The target is the Vps25 subunit of the ESCRT-II complex from Kipferlia bialata.

Target sequence: MSPSSASPPLTPSLQRVAEMRQRQTHLWGELVLRWCRHHNVKLLTVSEAASSDLFTNKDINRSLPRDAIVHVLDSLELTGHAEWEGDNKERCTVMWRSVSAWGDKVMQWANRTGYMGSIVTVSMIVDDEDDAKSELYGLESEILSKVLLHLFKQGRCDLVGYAPGQRVTGDTGVKFLTA

Starting binder sequence: MKKKRDDDDDDEDLDDEELAEEDEEYLDIAEDALKKASDGDDYDYDNISSESLQKLIDMFRKFVGFQGFFVIIR

The predicted pose of the binder on its target:
Amino acid sequence: MSPSSASPPLTPSLQRVAEMRQRQTHLWGELVLRWCRHHNVKLLTVSEAASSDLFTNKDINRSLPRDAIVHVLDSLELTGHAEWEGDNKERCTVMWRSVSAWGDKVMQWANRTGYMGSIVTVSMIVDDEDDAKSELYGLESEILSKVLLHLFKQGRCDLVGYAPGQRVTGDTGVKFLTA
Amino acid sequence: MKKKRDDDDDDEDLDDEELAEEDEEYLDIAEDALKKASDGDDYDYDNISSESLQKLIDMFRKFVGFQGFFVIIR
């Protein structure tokens, strides 16, 4: 087993290329977030994305390679805007909003739908077809759990059937509190 | 493409610095397009229009077609 890798120092030209690669990765990440937000895509599948209008230029028959797509998503994960499911780098949850920003959207939903002060299940929050434009529709349970725990710590909701250290599930009750 | 040369002996034709300058200019253009698509107040991504997103995608598609680290040749 080799305990180390010895890389030569980068020349100024190679250093600039590395910096440009980082900048490209960041800008592609910004595009990915906007594309996912616009299409309300919270779960990005790499093989489907590779053939999408996001990463394929049909006019010249060129596409971003899978490795580049994974690299962009890895970068988003490092900044807290994405999270891989499992180890195969195929399915990636996209978090274009912070936990706090998602919390505000959940509170706006509860107020808009008239559920303030009522107990609803987590499943009802993500499955509310009465608001066809709801950004919460299909929100991944792990993300919503983080959001609800954030709201709970802020005193903006109560969690029914929940104890610290337990998982928030679709059957967990949520009571949204007025200010 | 051929380039005129003076007496400078650091000869790496179409060198990494020249290619990086073209990529940097393109990245500046792409970054500006991202700002315009956001219109300065799309920090939560709520207000990007389909037209603005399409312009942004079109810009990045040209980037896919240029020499760069993310271009695939099929």
């Amino acid at each position: 087993m080799s305990p180390s890798s010895a890389s030569p120092p980068l020349t100024p030209s190679l250093q600039r290329v590395a910096e440009m690669r980082q900048r490209q990765t960041h800008l592609w990440g910004e595009l990915v977030l906007r594309w996912c937000r616009h299409h309300n895509v919270k779960l990005l599948t790499v093989s489907e994305a590779a053939s999408s209008d996001l990463f394929t230029n049909k006019d010249i028959n060129r596409s971003l390679p899978r490795d580049a797509i994974v690299h962009v998503l890895d970068s988003l994960e490092l900044t807290g805007h994405a999270e891989w499911e499992g180890d195969n780098k195929e399915r990636c949850t996209v978090m274009w909003r912070s936990v706090s920003a998602w919390g505000d959207k959940v509170m706006q939903w509860a107020n808009r739908t008239g559920y303030m002060g009522s107990i609803v299940t987590v499943s009802m929050i993500v499955d509310d077809e009465d608001d066809a434009k709801s950004e919460l529709y299909g929100l991944e349970s792990e993300i919503l759990s983080k959001v609800l725990l954030h709201l709970f710590k802020q005193g903006r909701c109560d969690l029914v059937g929940y104890a610290p250290g337990q998982r928030v599930t679709g059957d967990t009750g949520v009571k949204f509190l007025t200010a | 493409m051929k380039k005129k040369r003076d007496d400078d002996d650091d000869d790496e034709d179409l060198d990494d610095e020249e290619l990086a300058e073209e990529d940097e200019e393109y990245l500046d253009i792409a970054e500006d397009a991202l700002k315009k698509a956001s219109d300065g107040d799309d920090y939560d991504y709520d207000n990007i229009s389909s037209e603005s997103l399409q312009k942004l995608i079109d810009m990045f598609r040209k980037f896919v077609g240029f020499q760069g680290f993310f271009v695939i040749i099929r």

All structures and binding outcomes here are computed predictions, and none has been checked by experiment.

Problem: What would you expect from applying Glu21→Tyr + Ser49→Lys to the starting binder, our first working design?

Solution: Expect weaker binding. In the binder's first helix, Tyr21 only grazes target Arg16, as glutamate did, while loop residue 49 loses its faint contact with target His38. Elsewhere, binder Tyr45 loses a hydrogen bond to target Glu30. Removing a negative charge and adding a positive one may suit this arginine-rich surface poorly. The variant is dropped.

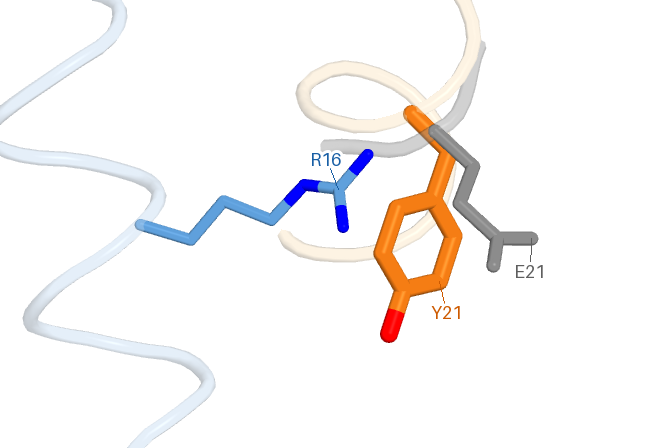
Glu21→Tyr beside target Arg16, with the old side chain gray, the new one orange and target residues blue. Dashes in these pictures mark polar contacts in a single prediction; the text counts only contacts that most of the models share.

Problem: Should I expect Asp16→Glu + Glu24→Ile + Leu27→Tyr to leave binding intact, or change it?

Solution: Expect it to stay about the same. In the first helix, Ile24 still touches target Met20 but cannot keep the salt bridge to Arg16. Tyr27 retains leucine's contacts and adds hydrogen bonds to target Arg23 and Gln24, while Glu16 bonds to target Ser13. Gains and losses may cancel, and the working design stays.

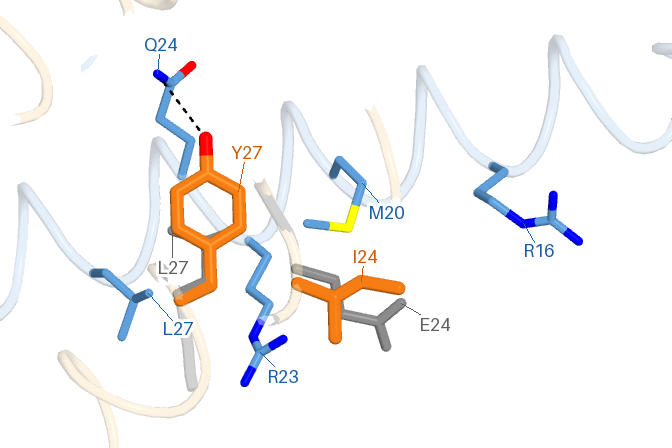
Leu27→Tyr and Glu24→Ile with target Arg16, Met20, Arg23, Gln24 and Leu27.

Problem: Say whether Glu31→Gly + Leu34→Met + Gly65→Met raises predicted binding.

Solution: It doesn't; predicted binding is essentially flat. Gly31 gives up a salt bridge to target Arg23, which therefore seems dispensable here. Met34, flexible and hydrophobic, keeps leucine's place against target Glu30 and Arg34, exchanging target Leu27 for Leu31. Met65 finds no lasting partner. None is kept.

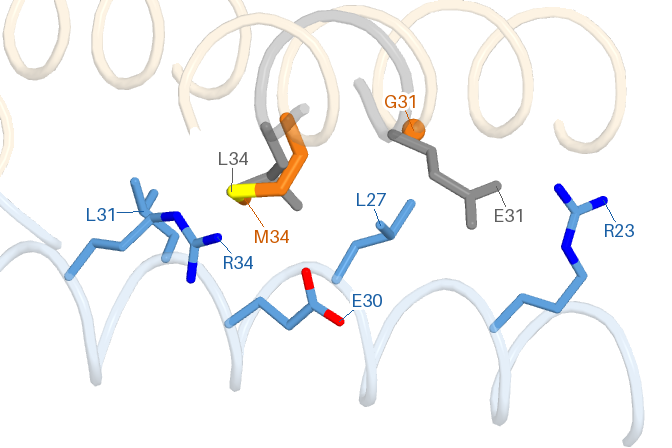
Leu34→Met and Glu31→Gly near target Arg23, Leu27, Glu30, Leu31 and Arg34.

Problem: Describe the change in predicted affinity resulting from Glu31→Pro + Leu34→Gln.

Solution: Predicted affinity falls sharply. The variant cannot be placed reliably on the target, so its contacts are unknown. Proline may disrupt the first helix, and polar glutamine may be a poor substitute for leucine against target Leu27. Either could be responsible, and both are discarded.

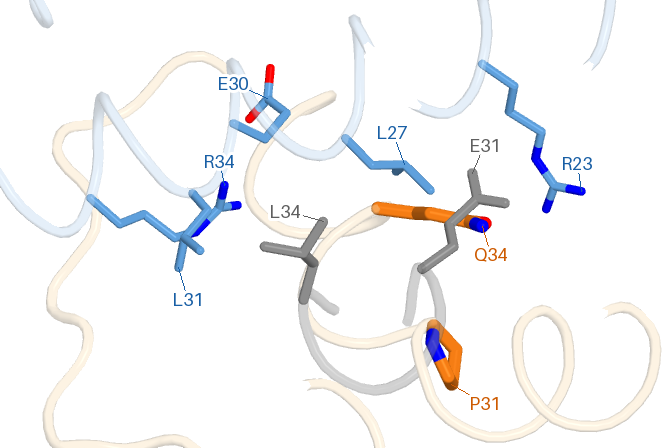
Leu34→Gln and Glu31→Pro overlaid on the working design's pose, near target Arg23, Leu27, Glu30, Leu31 and Arg34.

Problem: Which direction does predicted binding move with Asp16→His + Val71→Asp?

Solution: Nowhere to speak of. His16 loses aspartate's contact with target Val17, and binder position 71, in the tail, has no persistent partner before or after. Both sites appear peripheral. The working design is unchanged.

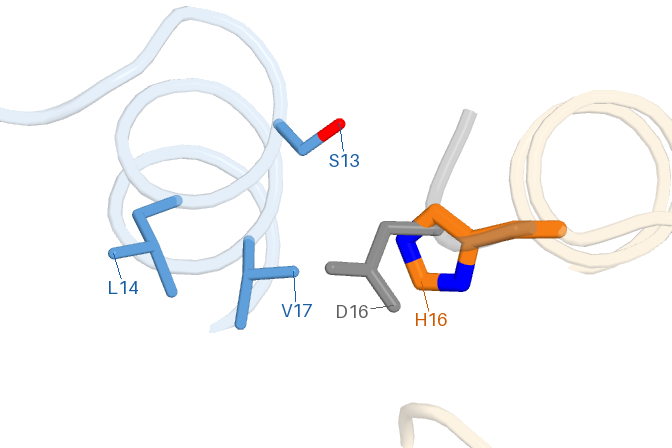
Asp16→His near target Ser13, Leu14 and Val17.

Problem: What would you expect if Phe63→Trp + Val64→Ile were applied to the binder?

Solution: Expect stronger binding. At the end of the second helix, Phe63 makes no lasting contact, whereas the larger Trp63 reaches target Gln24 and Trp28. Ile64 keeps valine's contacts with target Trp28, Arg62 and Ser63 and extends to Phe55, Thr56 and Asn57. The added nonpolar bulk probably fills this region better, though neither mutation is tested alone. This becomes the working design.

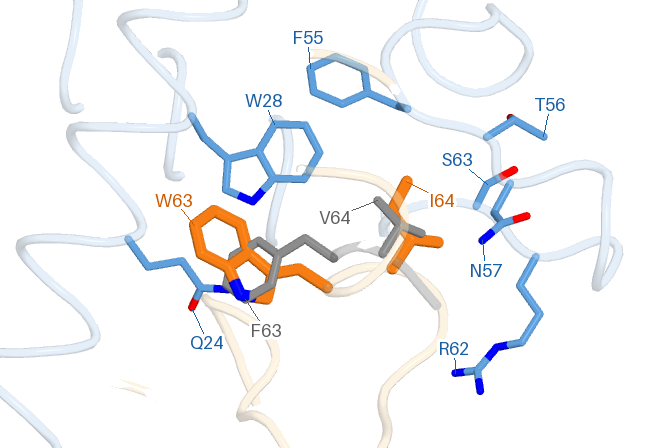
Val64→Ile and Phe63→Trp with target Gln24, Trp28, Phe55, Thr56, Asn57, Arg62 and Ser63.

Problem: Should I expect Leu34→Trp + Leu56→Tyr to leave binding intact, or change it?

Solution: Expect a large change for the worse. Trp34 has the same neighbors as leucine but loses a backbone hydrogen bond to target Arg34. In the second helix, Tyr56 leaves target Leu31 for Arg34, and binder Trp63 loses touch with target Gln24. The rings may crowd a space that suits leucines. The variant is set aside.

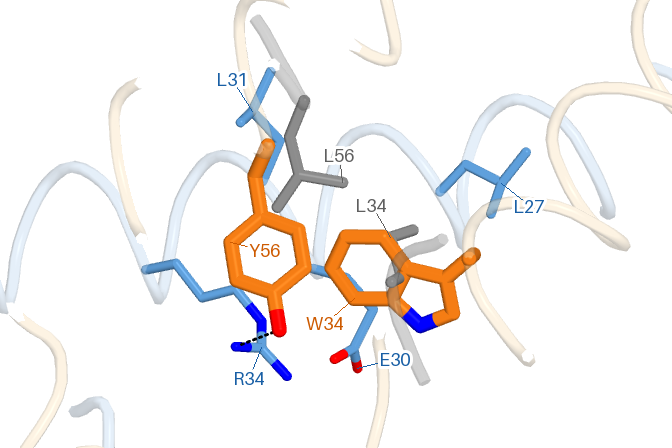
Leu34→Trp and Leu56→Tyr with target Leu27, Glu30, Leu31 and Arg34.

Problem: Say whether Ala20→Leu + Ile57→Leu raises predicted binding.

Solution: It does, in the model. Leu20, in the first helix, adds target Val17 to alanine's contacts with Arg16 and Met20. In the second helix, Ile57 rests only against target Asp53, while Leu57 also reaches Leu31, Trp35 and Leu54. Both plausibly bury more hydrophobic surface, and both join the working design.

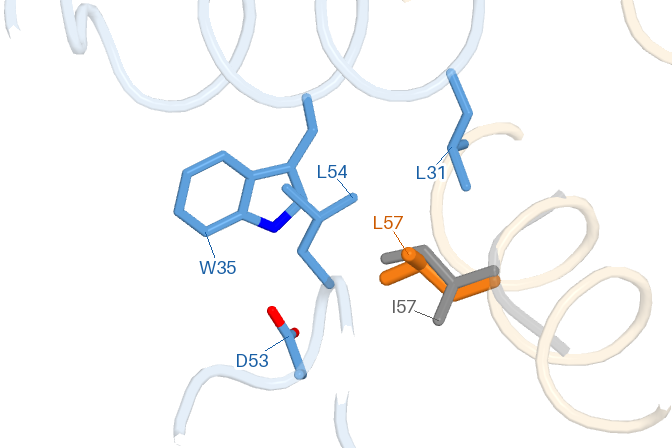
Ile57→Leu among target Leu31, Trp35, Asp53 and Leu54.

Problem: Describe the change in predicted affinity resulting from Glu21→Asp + Ile64→Met + Ile73→Tyr.

Solution: Predicted affinity falls. Asp21 gains a salt bridge to target Arg16, and Tyr73 in the tail hydrogen-bonds to target Thr25. However, Met64 loses isoleucine's contacts with target Phe55, Thr56 and Leu64, and binder Leu56 and Leu57 slip from target Leu31 and Leu54, respectively. The lost packing seems to outweigh the polar gains, and the working design stands.

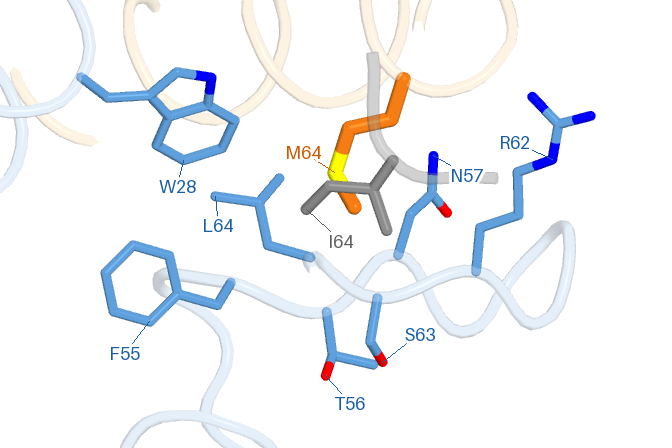
Ile64→Met with target Trp28, Phe55, Thr56, Asn57, Arg62, Ser63 and Leu64.

Problem: Which direction does predicted binding move with Leu56→Ile + Gly68→Asp?

Solution: Downward. Isoleucine branches closer to the backbone than leucine, and at position 56 it only brushes target Leu31. Asp68 makes no lasting contact, but replacing glycine could constrain the tail, where binder Phe70 loses target Arg21. Neither mutation is carried forward.

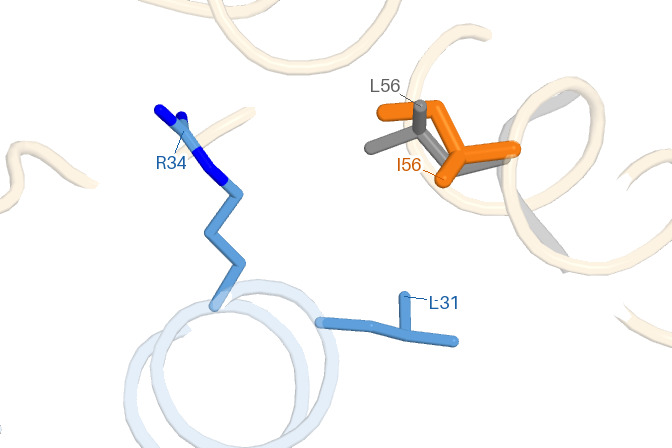
Leu56→Ile near target Leu31 and Arg34.

Problem: What would you expect from Glu31→Asp + Asp42→Tyr + Leu53→Tyr?

Solution: Expect much weaker binding. The binder shifts on the target. The shorter Asp31 loses the salt bridge to target Arg23, Tyr42 newly touches target Glu30, and Tyr53 adds target Arg34 to leucine's contacts with Trp35 and His38. Since the variant with Gly31 tolerates losing that bridge, the bulky tyrosines are likelier causes. The variant is dropped.

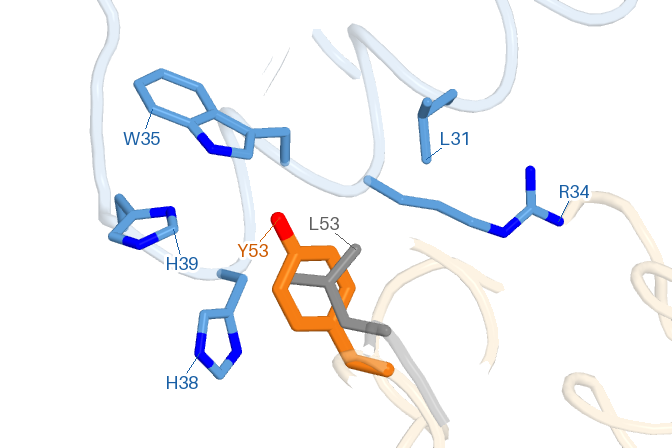
Leu53→Tyr with target Leu31, Arg34, Trp35, His38 and His39.

Problem: Should I expect Glu21→Leu + Leu34→Ala to leave binding intact, or change it?

Solution: Expect it to change, much for the worse. Ala34 hardly reaches target Leu27, Glu30 and Arg34, probably leaving a gap, and binder Leu56 and Trp63 lose target Leu31 and Trp28, respectively. Leu21 gives up only a faint contact with target Arg16, so suspicion falls mainly on the alanine. Neither is kept.

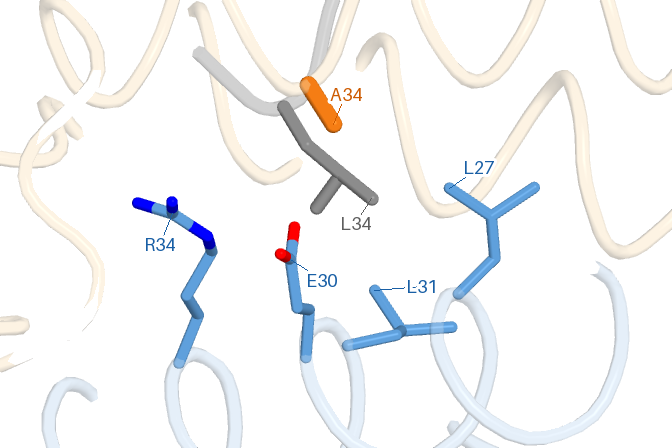
Leu34→Ala near target Leu27, Glu30, Leu31 and Arg34.

Problem: Say whether Glu21→Asp + Tyr45→Phe + Asp46→Glu raises predicted binding.

Solution: The prediction is that it does. Asp21 again forms a salt bridge with target Arg16. In the loop between the helices, Phe45 keeps tyrosine's contacts with target Leu33, Arg34 and Trp96, and trades Glu30 for packing and a backbone hydrogen bond with Arg37. Glu46 loses aspartate's salt bridge to that arginine, but binder Ser38 and Tyr43 gain hydrogen bonds to target Arg34 and Gly80, respectively. The loop may sit better, though no single mutation can be credited. All three enter the working design.

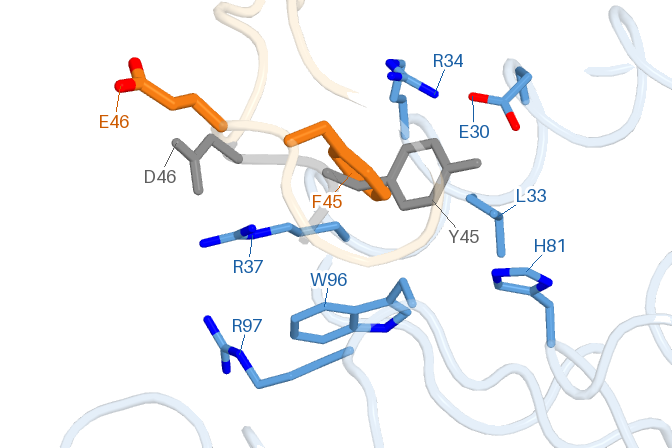
Tyr45→Phe and Asp46→Glu with target Glu30, Leu33, Arg34, Arg37, His81, Trp96 and Arg97.

Problem: Describe the change in predicted affinity resulting from Leu27→Ala + Leu34→His + Leu56→Phe.

Solution: Predicted affinity drops steeply, and no trustworthy bound arrangement emerges. The original leucines cover the target helix from Met20 to Arg34. Shrinking one, making another polar and enlarging the third probably spoils that fit. The variant is discarded.

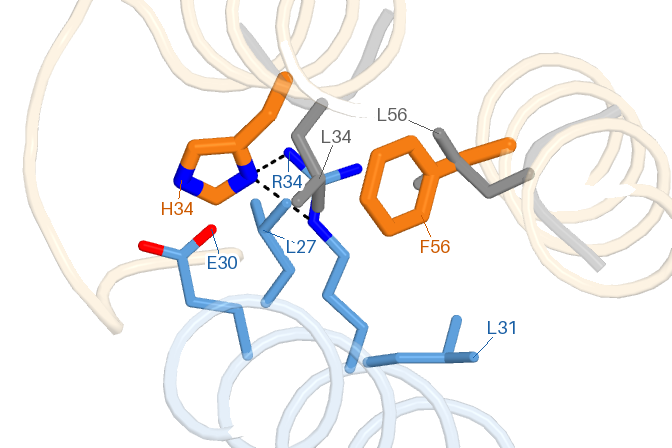
Leu34→His and Leu56→Phe near target Leu27, Glu30, Leu31 and Arg34.

Problem: Which direction does predicted binding move with Tyr43→Trp + Ile72→Leu?

Solution: It stays roughly level. Trp43 covers the same target patch as tyrosine, His81 and Met95 through Ser98, and touches Gly80 without the former hydrogen bond. Leu72 loses isoleucine's contacts with target Ala68 and His71. Either ring seems acceptable at binder position 43, and the working design stays.

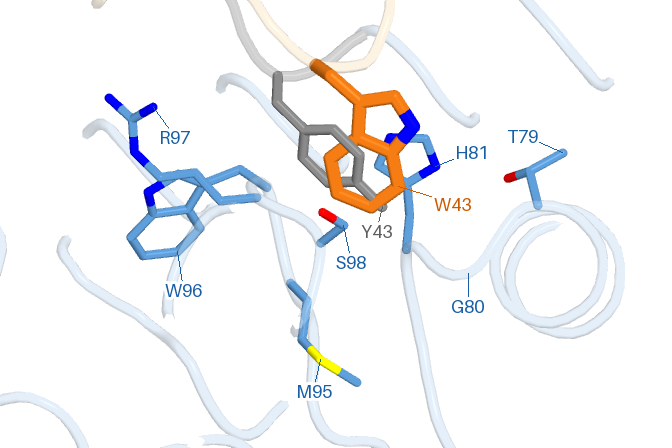
Tyr43→Trp with target Thr79, Gly80, His81, Met95, Trp96, Arg97 and Ser98.

The best design overall carries Ala20→Leu + Glu21→Asp + Tyr45→Phe + Asp46→Glu + Ile57→Leu + Phe63→Trp + Val64→Ile. It is predicted to bind far better than the starting binder, with a confidently modelled interface.

Final sequence: MKKKRDDDDDDEDLDDEELLDEDEEYLDIAEDALKKASDGDDYDFENISSESLQKLLDMFRKWIGFQGFFVIIR

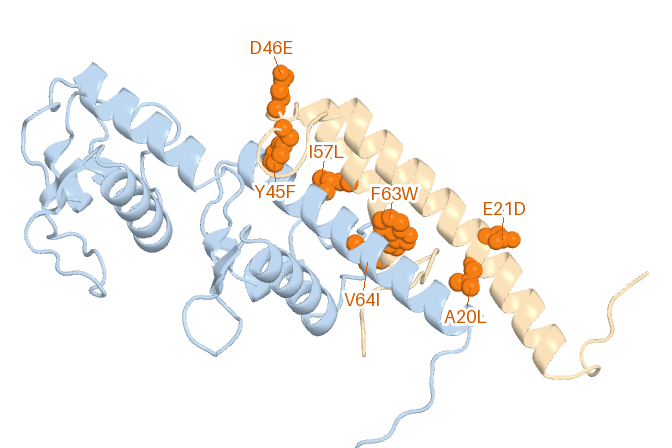
The final complex, with the target pale blue, the binder pale orange and side chains that differ from the start as orange spheres.

The predictions favor a closely fitted hydrophobic face against target Leu27, Trp28, Leu31 and Trp35. On the binder, that means leucine at 34, where methionine is tolerated, leucines at 53, 56 and 57, and Phe60, Trp63 and Ile64. Binder Leu20 and Leu27 extend this face over target Met20, and aromatic rings at binder 43 and 45 cover the patch around target Trp96. Acidic binder residues 21, 24, 28 and 31 complement target Arg16 and Arg23, although individual salt bridges appear less important than packing.

The predictions argue against small, polar or oversized residues at binder position 34, proline within the first helix, and replacing Leu53, Leu56 or Ile64. Each of these changes comes with other mutations, so the warnings remain inferences.